The target was a bacterial lipolytic protein of the GDSL family. Its binding site combined a helix rich in charged side chains, an asparagine-rich stretch and a loop with exposed hydrophobic residues. The starting design was a 67-residue helical minibinder.

Target sequence: MHYQNMLCIGDSQTFGARSYGCYPLHLAQMLTQRTPYQWRTINRSVNGYTARNLWFKLNEEIDTISDTYQSCVLIGTNDVGNNTPIDLFEEYYRQIIRTLLIKGHKAVFCGEIPPIYADGHIFFTKETLERRKQYNAVVGKVVAEFSKAIWVSMVGLNRDCYVDPVHFNEDGNRRVAESFCEVIVNL

Starting binder: MKLTLEENKALALAIYRAAIDYVNKHPSDDSEGPEAEAEFLENTREGLKKFVAEASGIDPESDELYR

The two are predicted to dock like this:
């Protein structure tokens, strides 16, 4: 029996806040069903993380994550919400990919910052929705700089996939996992 | 002075943006800094939601805070 590990890093959208599961749980199951390997996902996510928070923690901890040579990155929703200076977001996102590649990761699957459903939310406004587009353009630009970084579109995440403007229910967690799984298995 | 619900929401957003600006200007370098920053901003959001609810006479769990 052959095992494969997938590092999953991010924020509450990876942790699975406000849900009983998380996309990495579903991803491990889907990858195991669709490949000749037994997959495990290693969920290293923290609610509220920005790209800077994630990079700092990853840079500190990367050597303790053994026997793992691919990763899924889903980060940026809190940068959009917090209006992180976009040049800093770009550089921190780039450093996350670099850190993973330097440590021998063969593929880094970089998730689109998912849709935000913020109908009159105090802290997620129409301006926030437009910012998400700009931050995703930056993600796409950075991913294109690395041959081993792969863009993953978030497909089919309608409002019914969410429990609040940004957090997934279980159907949403499955949809995110499907989005990553399709790209991973067709690589 | 009595503010409308929308004016109270706009005030809460302005205060929250100031908290974000503070965190962006004073990033923590220690190993627990990322979690502390996230917790600070979460607590600030929750306090501001309570402020809006109280100032506007609505339930803090109401959908109106999201509309």
């Amino acid at each position: 029996m052959h095992y494969q590990n997938m590092l999953c890093i991010g924020d509450s959208q990876t942790f699975g806040a406000r849900s009983y599961g998380c996309y990495p749980l579903h991803l491990a199951q889907m990858l195991t069903q669709r490949t000749p390997y037994q997959w495990r996902t290693i969920n290293r996510s923290v609610n509220g993380y920005t790209a800077r928070n994630l990079w700092f923690k990853l840079n500190e901890e990367i050597d303790t994550i053994s026997d793992t040579y691919q990763s899924c990155v889903l980060i940026g929703t809190n940068d959009v919400g917090n209006n992180t200076p976009i040049d800093l977001f770009e550089e921190y996102y780039r450093q996350i990919i670099r850190t993973l590649l330097i440590k021998g990761h063969k593929a880094v699957f970089c998730g689109e910052i998912p849709p935000i459903y913020a109908d009159g939310h105090i802290f997620f406004t129409k301006e926030t929705l437009e910012r998400r587009k700009q931050y995703n353009a930056v993600v796409g630009k950075v991913v294109a700089e690395f041959s081993k970084a792969i863009w993953v579109s978030m497909v089919g995440l309608n409002r019914d996939c969410y429990v609040d403007p940004v957090h997934f229910n279980e159907d949403g967690n499955r949809r995110v996992a499907e989005s990553f799984c399709e790209v991973i298995v067709n690589l | 002075m009595k503010l409308t619900l929308e004016e109270n929401k706009a005030l809460a957003l302005a205060i929250y943006r100031a908290a974000i600006d503070y965190v962006n200007k004073h990033p923590s370098d220690d190993s627990e800094g990322p979690e502390a920053e996230a917790e600070f901003l979460e607590n600030t959001r929750e306090g501001l939601k309570k402020f809006v609810a109280e100032a506007s006479g609505i339930d803090p769990e109401s959908d109106e805070l999201y509309r």

The structures and effects described here came from a structural model, so they are plausible predictions that no experiment has verified.

Initially, the binder's first helix lay against the target's Asn82 and Phe123. Its second ran from the target's Tyr49, Arg52 and Asn53 to Ile122 and Phe123, and its tail followed target residues Gly120 to Ile122. Each trial changed the template, meaning the best binder up to that point.

## Trial 1: Y66E

Y66E was predicted to bind worse. Tyr66, in the binder's tail, had packed against the target's His121, and with glutamate there the model could not place the binder reliably. A flexible, charged side chain was probably a poor replacement for a broad aromatic ring.

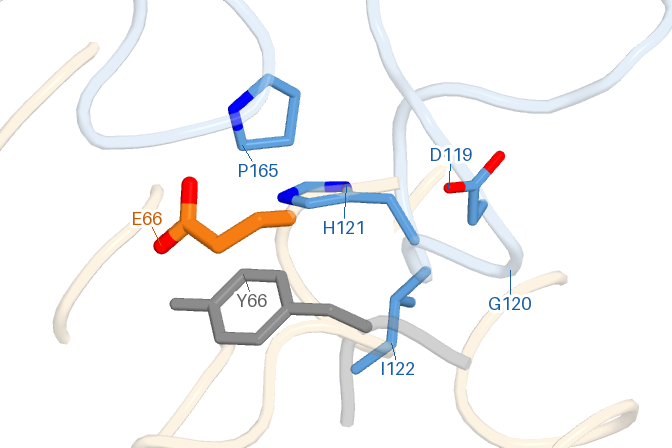
Y66E laid onto the template's pose near target His121 and Ile122, with the old side chain gray, the new one orange and target residues blue. Throughout, dashed lines are the polar contacts of just the one model drawn; a bond that most other predictions lack is treated as absent in the text.

## Trial 2: R17Q

With R17Q, predicted binding was about the same. Arg17, on the binder's first helix, had formed a salt bridge with the target's Glu127 but also sat near its positive Arg131. Neutral glutamine gave up both attraction and repulsion, which may have cancelled, and only grazed target Asn82 and Asn83. The template kept arginine.

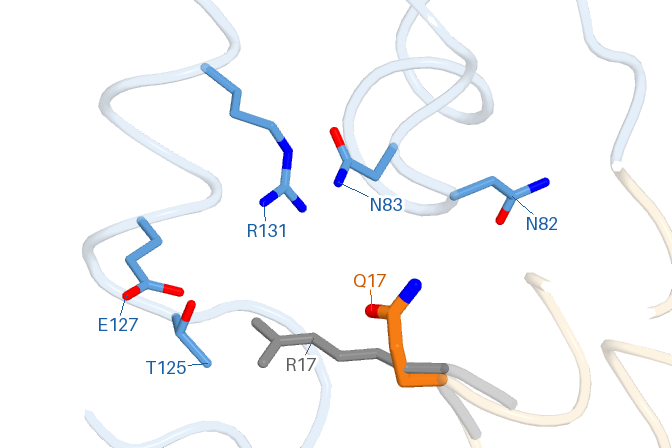
R17Q with target Asn82, Asn83, Glu127 and Arg131.

## Trial 3: I20A, P27L, E32D, T44S

The combination of I20A, P27L, E32D and T44S was predicted to bind worse, and no dependable complex emerged. In the binder, Ile20 had rested on the target's Asn82, Pro27 had brushed its Arg52, and Glu32 and Thr44 had made no lasting contact. Lost packing or a looser loop might have mattered, but no single substitution could be blamed.

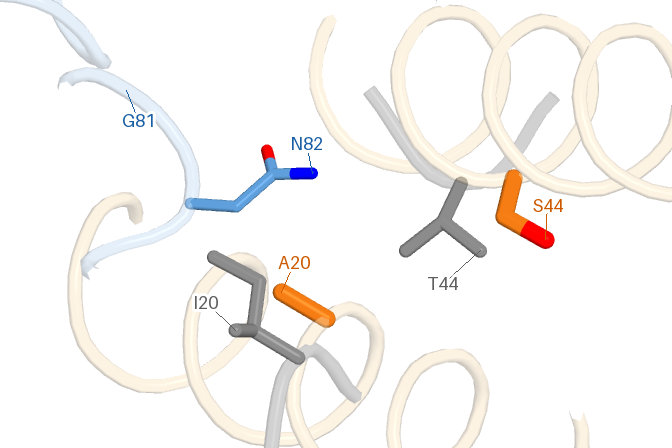
I20A and T44S laid onto the template's pose, with target Gly81 and Asn82.

## Trial 4: L41K

The model predicted worse binding for L41K and left its placement uncertain. Leu41, on the binder's second helix, had only just reached the target's Asn82, so lost contacts explained little. Lysine may have put a charge somewhere too sheltered for it.

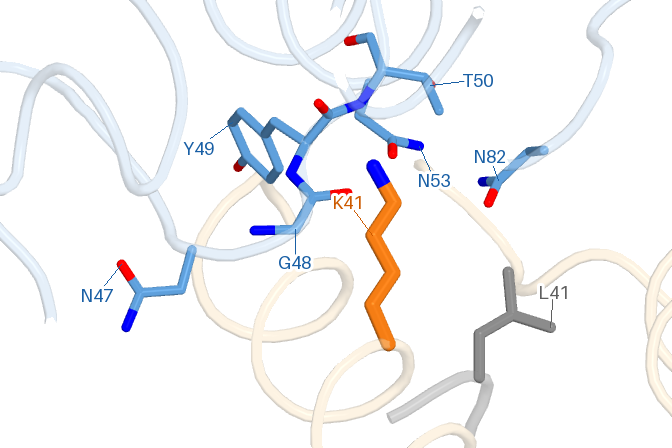
L41K laid onto the template's pose near target Gly48, Tyr49 and Asn82.

## Trial 5: S31R, E37Y, R45F, L65M

Together, S31R, E37Y, R45F and L65M were predicted to bind worse, with no convincing arrangement on the target. The binder's Ser31 backbone had hydrogen-bonded to target Lys57, its Glu37 had engaged target Arg52 and Asn53, and its Arg45 and Leu65 had packed on target Phe123 and Ile122 respectively. Removing an acid and adding a base near positive target residues looked unfavorable, though the effects could not be separated.

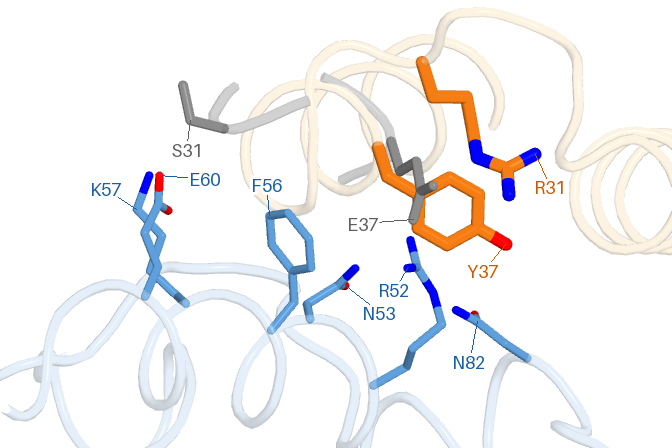
E37Y and S31R laid onto the template's pose, with target Arg52, Asn53 and Lys57.

## Trial 6: D30Y, S31E, L48R, Y66E

A variant carrying D30Y, S31E, L48R and Y66E was predicted to bind worse and could not be positioned with confidence. The binder's Asp30 and Ser31 had lain by the target's Phe56 and Lys57, while its Leu48 had packed on target Phe123. Arginine seemed ill suited to that hydrophobic contact, but Y66E, already unfavorable alone, could have accounted for the result.

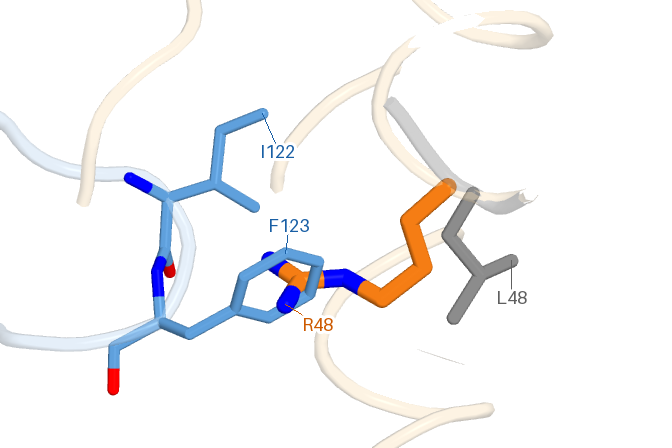
L48R laid onto the template's pose beside target Ile122 and Phe123.

## Trial 7: T4S

T4S left predicted binding essentially unchanged. Neither residue, near the binder's N-terminus, made steady contact with the target. A hydrogen bond appeared elsewhere, from the binder's Ser28 backbone to target Arg52, without an evident benefit, and the substitution was not kept.

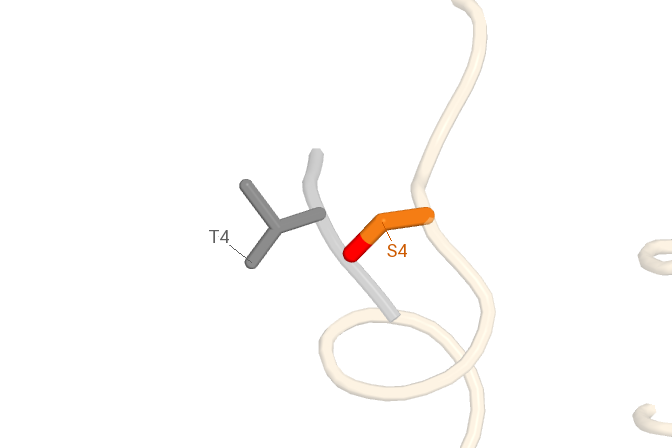
T4S, with no target residue close enough to be drawn.

## Trial 8: N24Q

N24Q was predicted to bind better. Asn24, late in the binder's first helix, had only skimmed the target from Asn82 to Pro85. Glutamine carries the same amide one carbon farther out, and that reach apparently let it hydrogen-bond to the backbone of target Asn82. This variant became the template.

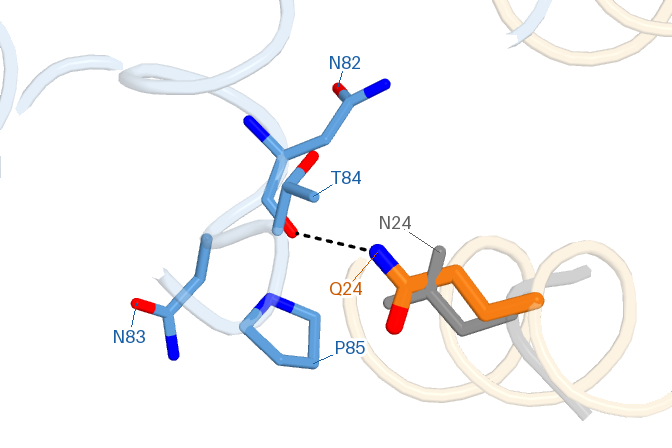
N24Q with target Asn82, Asn83, Thr84 and Pro85.

## Trial 9: I20A, Q24N, S31D, A38I

With I20A, Q24N, S31D and A38I, the binder was predicted to bind far better, and all four entered the template. Its smaller Ala20 still packed on the target's Asn82, while the restored Asn24 traded the glutamine's hydrogen bond for packing on target Pro85.

The binder's Ser31 had been only loosely touching the target in the previous template. Asp31 formed a salt bridge and a backbone hydrogen bond with target Lys57, despite lying near the target's negative Glu60. Binder Ile38 kept alanine's contact with target Gly48 and also covered Tyr49, on which binder Pro34 and Glu35 stopped packing. Charge pairing and fuller hydrophobic packing were both plausible contributors, but neither was tested alone.

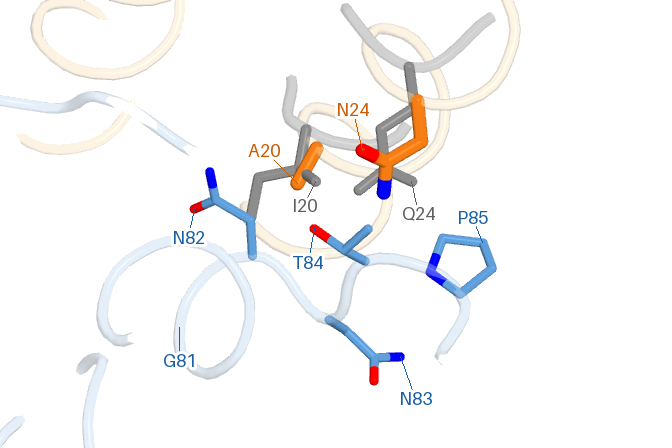
Q24N and I20A with target Gly81, Asn82 and Pro85.

## Trial 10: R45I

Predicted binding was far worse with R45I. Arg45, on the binder's second helix, had packed on the target's Phe123, and the isoleucine variant found no reliable placement. Arginine's long chain and flat tip can lie along an aromatic ring, which a short, branched side chain may have been unable to do.

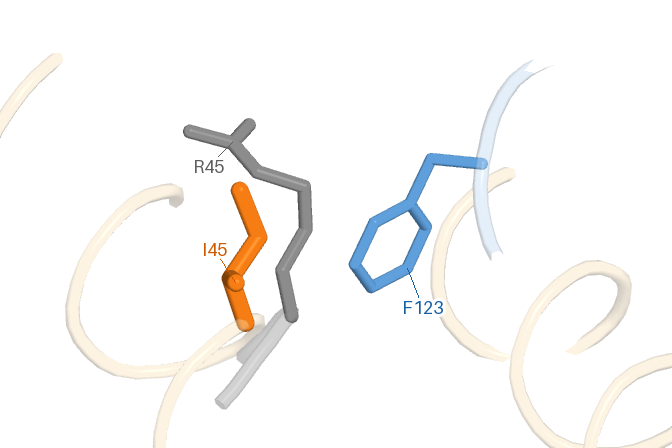
R45I beside target Phe123.

## Trial 11: K9H

K9H was predicted to bind far worse. Lys9, on the binder's first helix, had hydrogen-bonded to the backbone of target Gly120 and packed on Ile122. Histidine kept only the packing, perhaps for lack of reach. The binder also shifted, losing the salt bridges from its Asp29 and Asp31 to the target's Arg52 and Lys57.

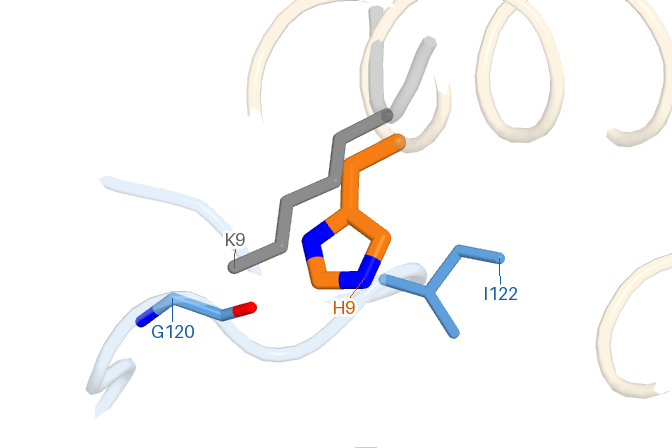
K9H with target Gly120 and Ile122.

## Trial 12: K49L

K49L made no real difference to predicted binding. On the binder's second helix, leucine packed against the target's Ile122 and Phe123 just as lysine had. This suggested that the contact relied on lysine's hydrocarbon portion more than its charge. Lys49 stayed in the template.

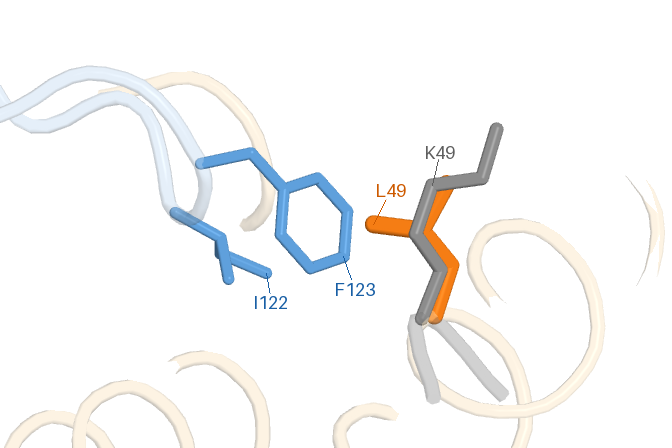
K49L with target Ile122 and Phe123.

## Trial 13: E37K

For E37K, the prediction was far worse binding, with no trustworthy complex. Glu37, on the binder's second helix, had made a salt bridge with the target's Arg52 and a hydrogen bond with Asn53. Lysine could not replace that carboxylate and would probably have repelled the arginine.

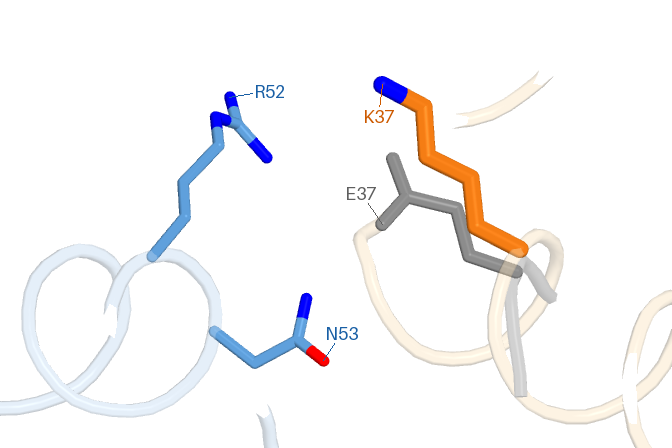
E37K laid onto the template's pose, with target Arg52 and Asn53.

## Trial 14: R17N, S28D, P34A, K49L

R17N, S28D, P34A and K49L were jointly predicted to bind worse. The binder's Asn17 and Asp28 made no steady contacts, giving up the links to target Glu127 and Arg52. Its Ala34 touched only target Asn53, where proline had also covered Phe56 and Lys57, and its Leu49 kept Phe123 but lost Ile122. The backbone hydrogen bond from binder Asp31 to target Lys57 also disappeared. K49L had been neutral alone, which pointed toward the other three without singling one out.

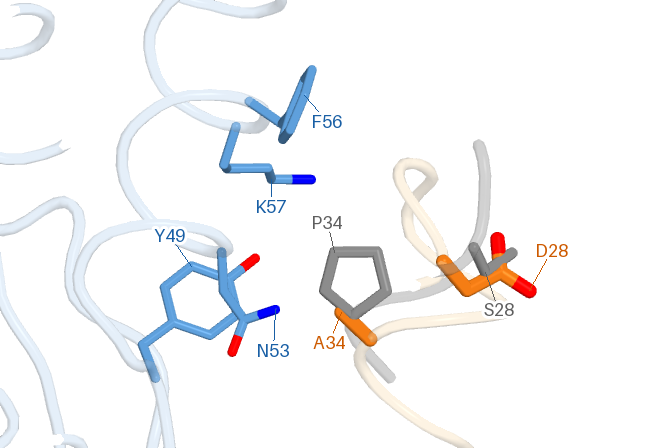
P34A and S28D with target Asn53, Phe56 and Lys57.

## Trial 15: A20K, P27Q, E35A, Y66F

The set A20K, P27Q, E35A and Y66F was predicted to bind far worse, and its position on the target was unresolved. The binder's Ala20, Pro27 and Tyr66 had packed on target Asn82, Arg52 and His121 respectively, while its Glu35 had no steady partner. A long, charged lysine may have crowded the target's Asn82, though the other substitutions could also have contributed.

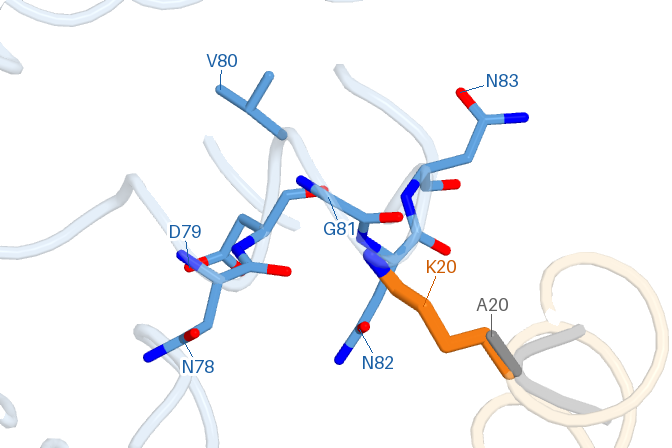
A20K laid onto the template's pose near target Gly81, Asn82 and Asn83.

## Trial 16: R17Q

On the current template, R17Q was predicted to bind better and was carried forward. It again removed the binder's attraction to target Glu127 and its repulsion from Arg131, but this time Gln17 hydrogen-bonded to the backbone of target Asn82. The smaller Ala20 nearby on the binder may have made room, although that was not isolated. Elsewhere, binder Arg67 gained a backbone hydrogen bond with target Asp119, and binder Lys9 stopped packing on target Ile122.

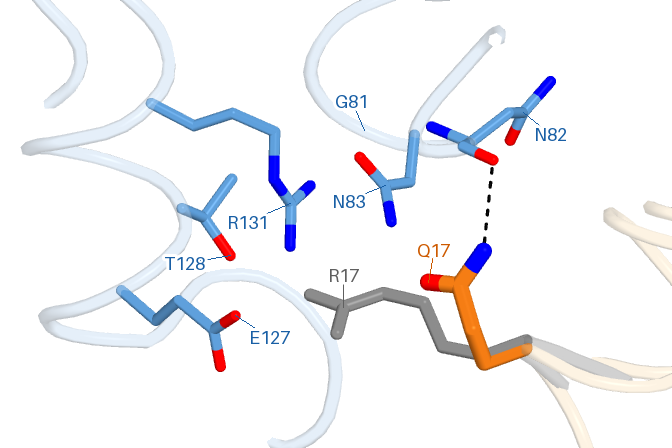
R17Q with target Asn82, Glu127 and Arg131.

## Trial 17: P34F

The P34F variant was predicted to bind far worse. Pro34, at the start of the binder's second helix, had packed on target Asn53, Phe56 and Lys57, and phenylalanine kept only the first two. Hydrogen bonds from the binder's Asp31 backbone to target Lys57 and from its Glu37 to target Asn53 were lost too. The bulky ring, or the loss of proline's rigidity, probably unsettled these neighbors.

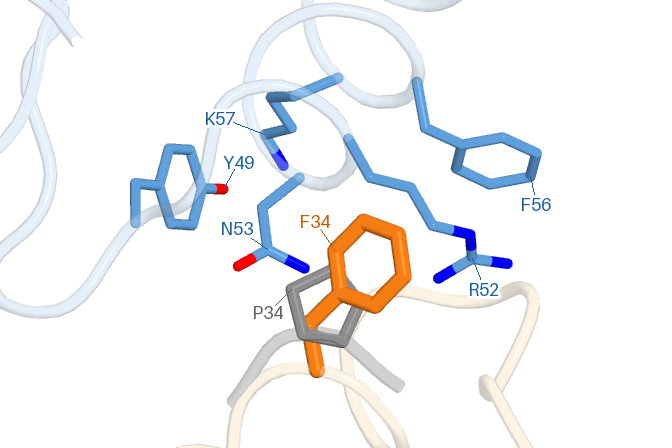
P34F with target Asn53, Phe56 and Lys57.

## Trial 18: L65M

L65M gave worse predicted binding. Leu65, in the binder's tail, had packed on the target's Ile122 and shared a backbone hydrogen bond with it. Methionine only brushed target Gly120 and Ile122, and binder Arg67 lost its bond to target Asp119. Branched leucine seemed to seat the tail better than the more flexible methionine.

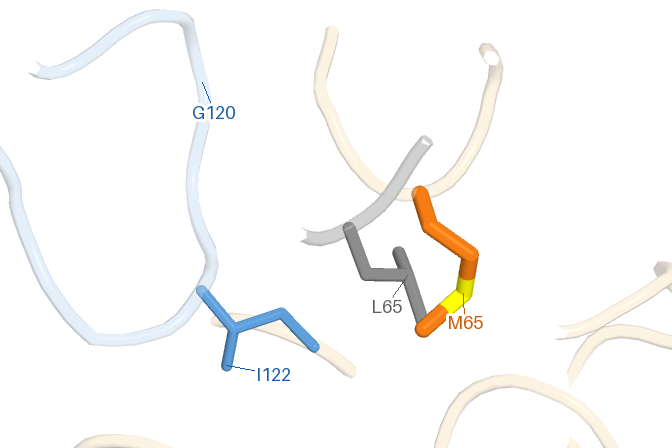
L65M with target Gly120 and Ile122.

## What the predictions favored

The best design came from trial 16. It differed from the start by R17Q, I20A, S31D and A38I, and was predicted to bind far better, with a confidently modelled interface.

Final binder: MKLTLEENKALALAIYQAAADYVNKHPSDDDEGPEAEIEFLENTREGLKKFVAEASGIDPESDELYR

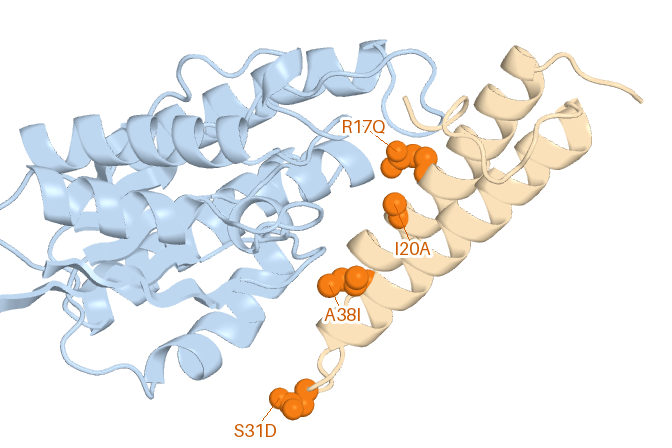
The final complex, with the target pale blue, the binder pale orange and side chains that differ from the start shown as orange spheres.

Against the target's Arg52 and Lys57, the predictions favored acidic binder residues. Glu37 had the clearest support, with Asp29 and Asp31 adding salt bridges. Compact Pro34 fitted against the same target helix, and Ile38 covered target Gly48 and Tyr49. Around the target's Asn82, they favored hydrogen-bonding binder side chains (Tyr16, Gln17 and Asn24) beside a small Ala20, although Ala20, Asp31 and Ile38 were only introduced alongside other substitutions.

The target's Ile122 and Phe123 were covered by binder Leu13, Tyr16, Leu48, Val52 and Leu65, plus the long chains of Arg45 and Lys49, the latter replaceable by leucine. The binder's Lys9 and tail backbone supplied hydrogen bonds to that loop, and its aromatic Tyr66 packed on target His121.

The binder changes to avoid, by these predictions, were lysine at 37 or 41, a bulky ring at 34, an acid at 66, methionine at 65, and the shorter histidine at 9 or isoleucine at 45.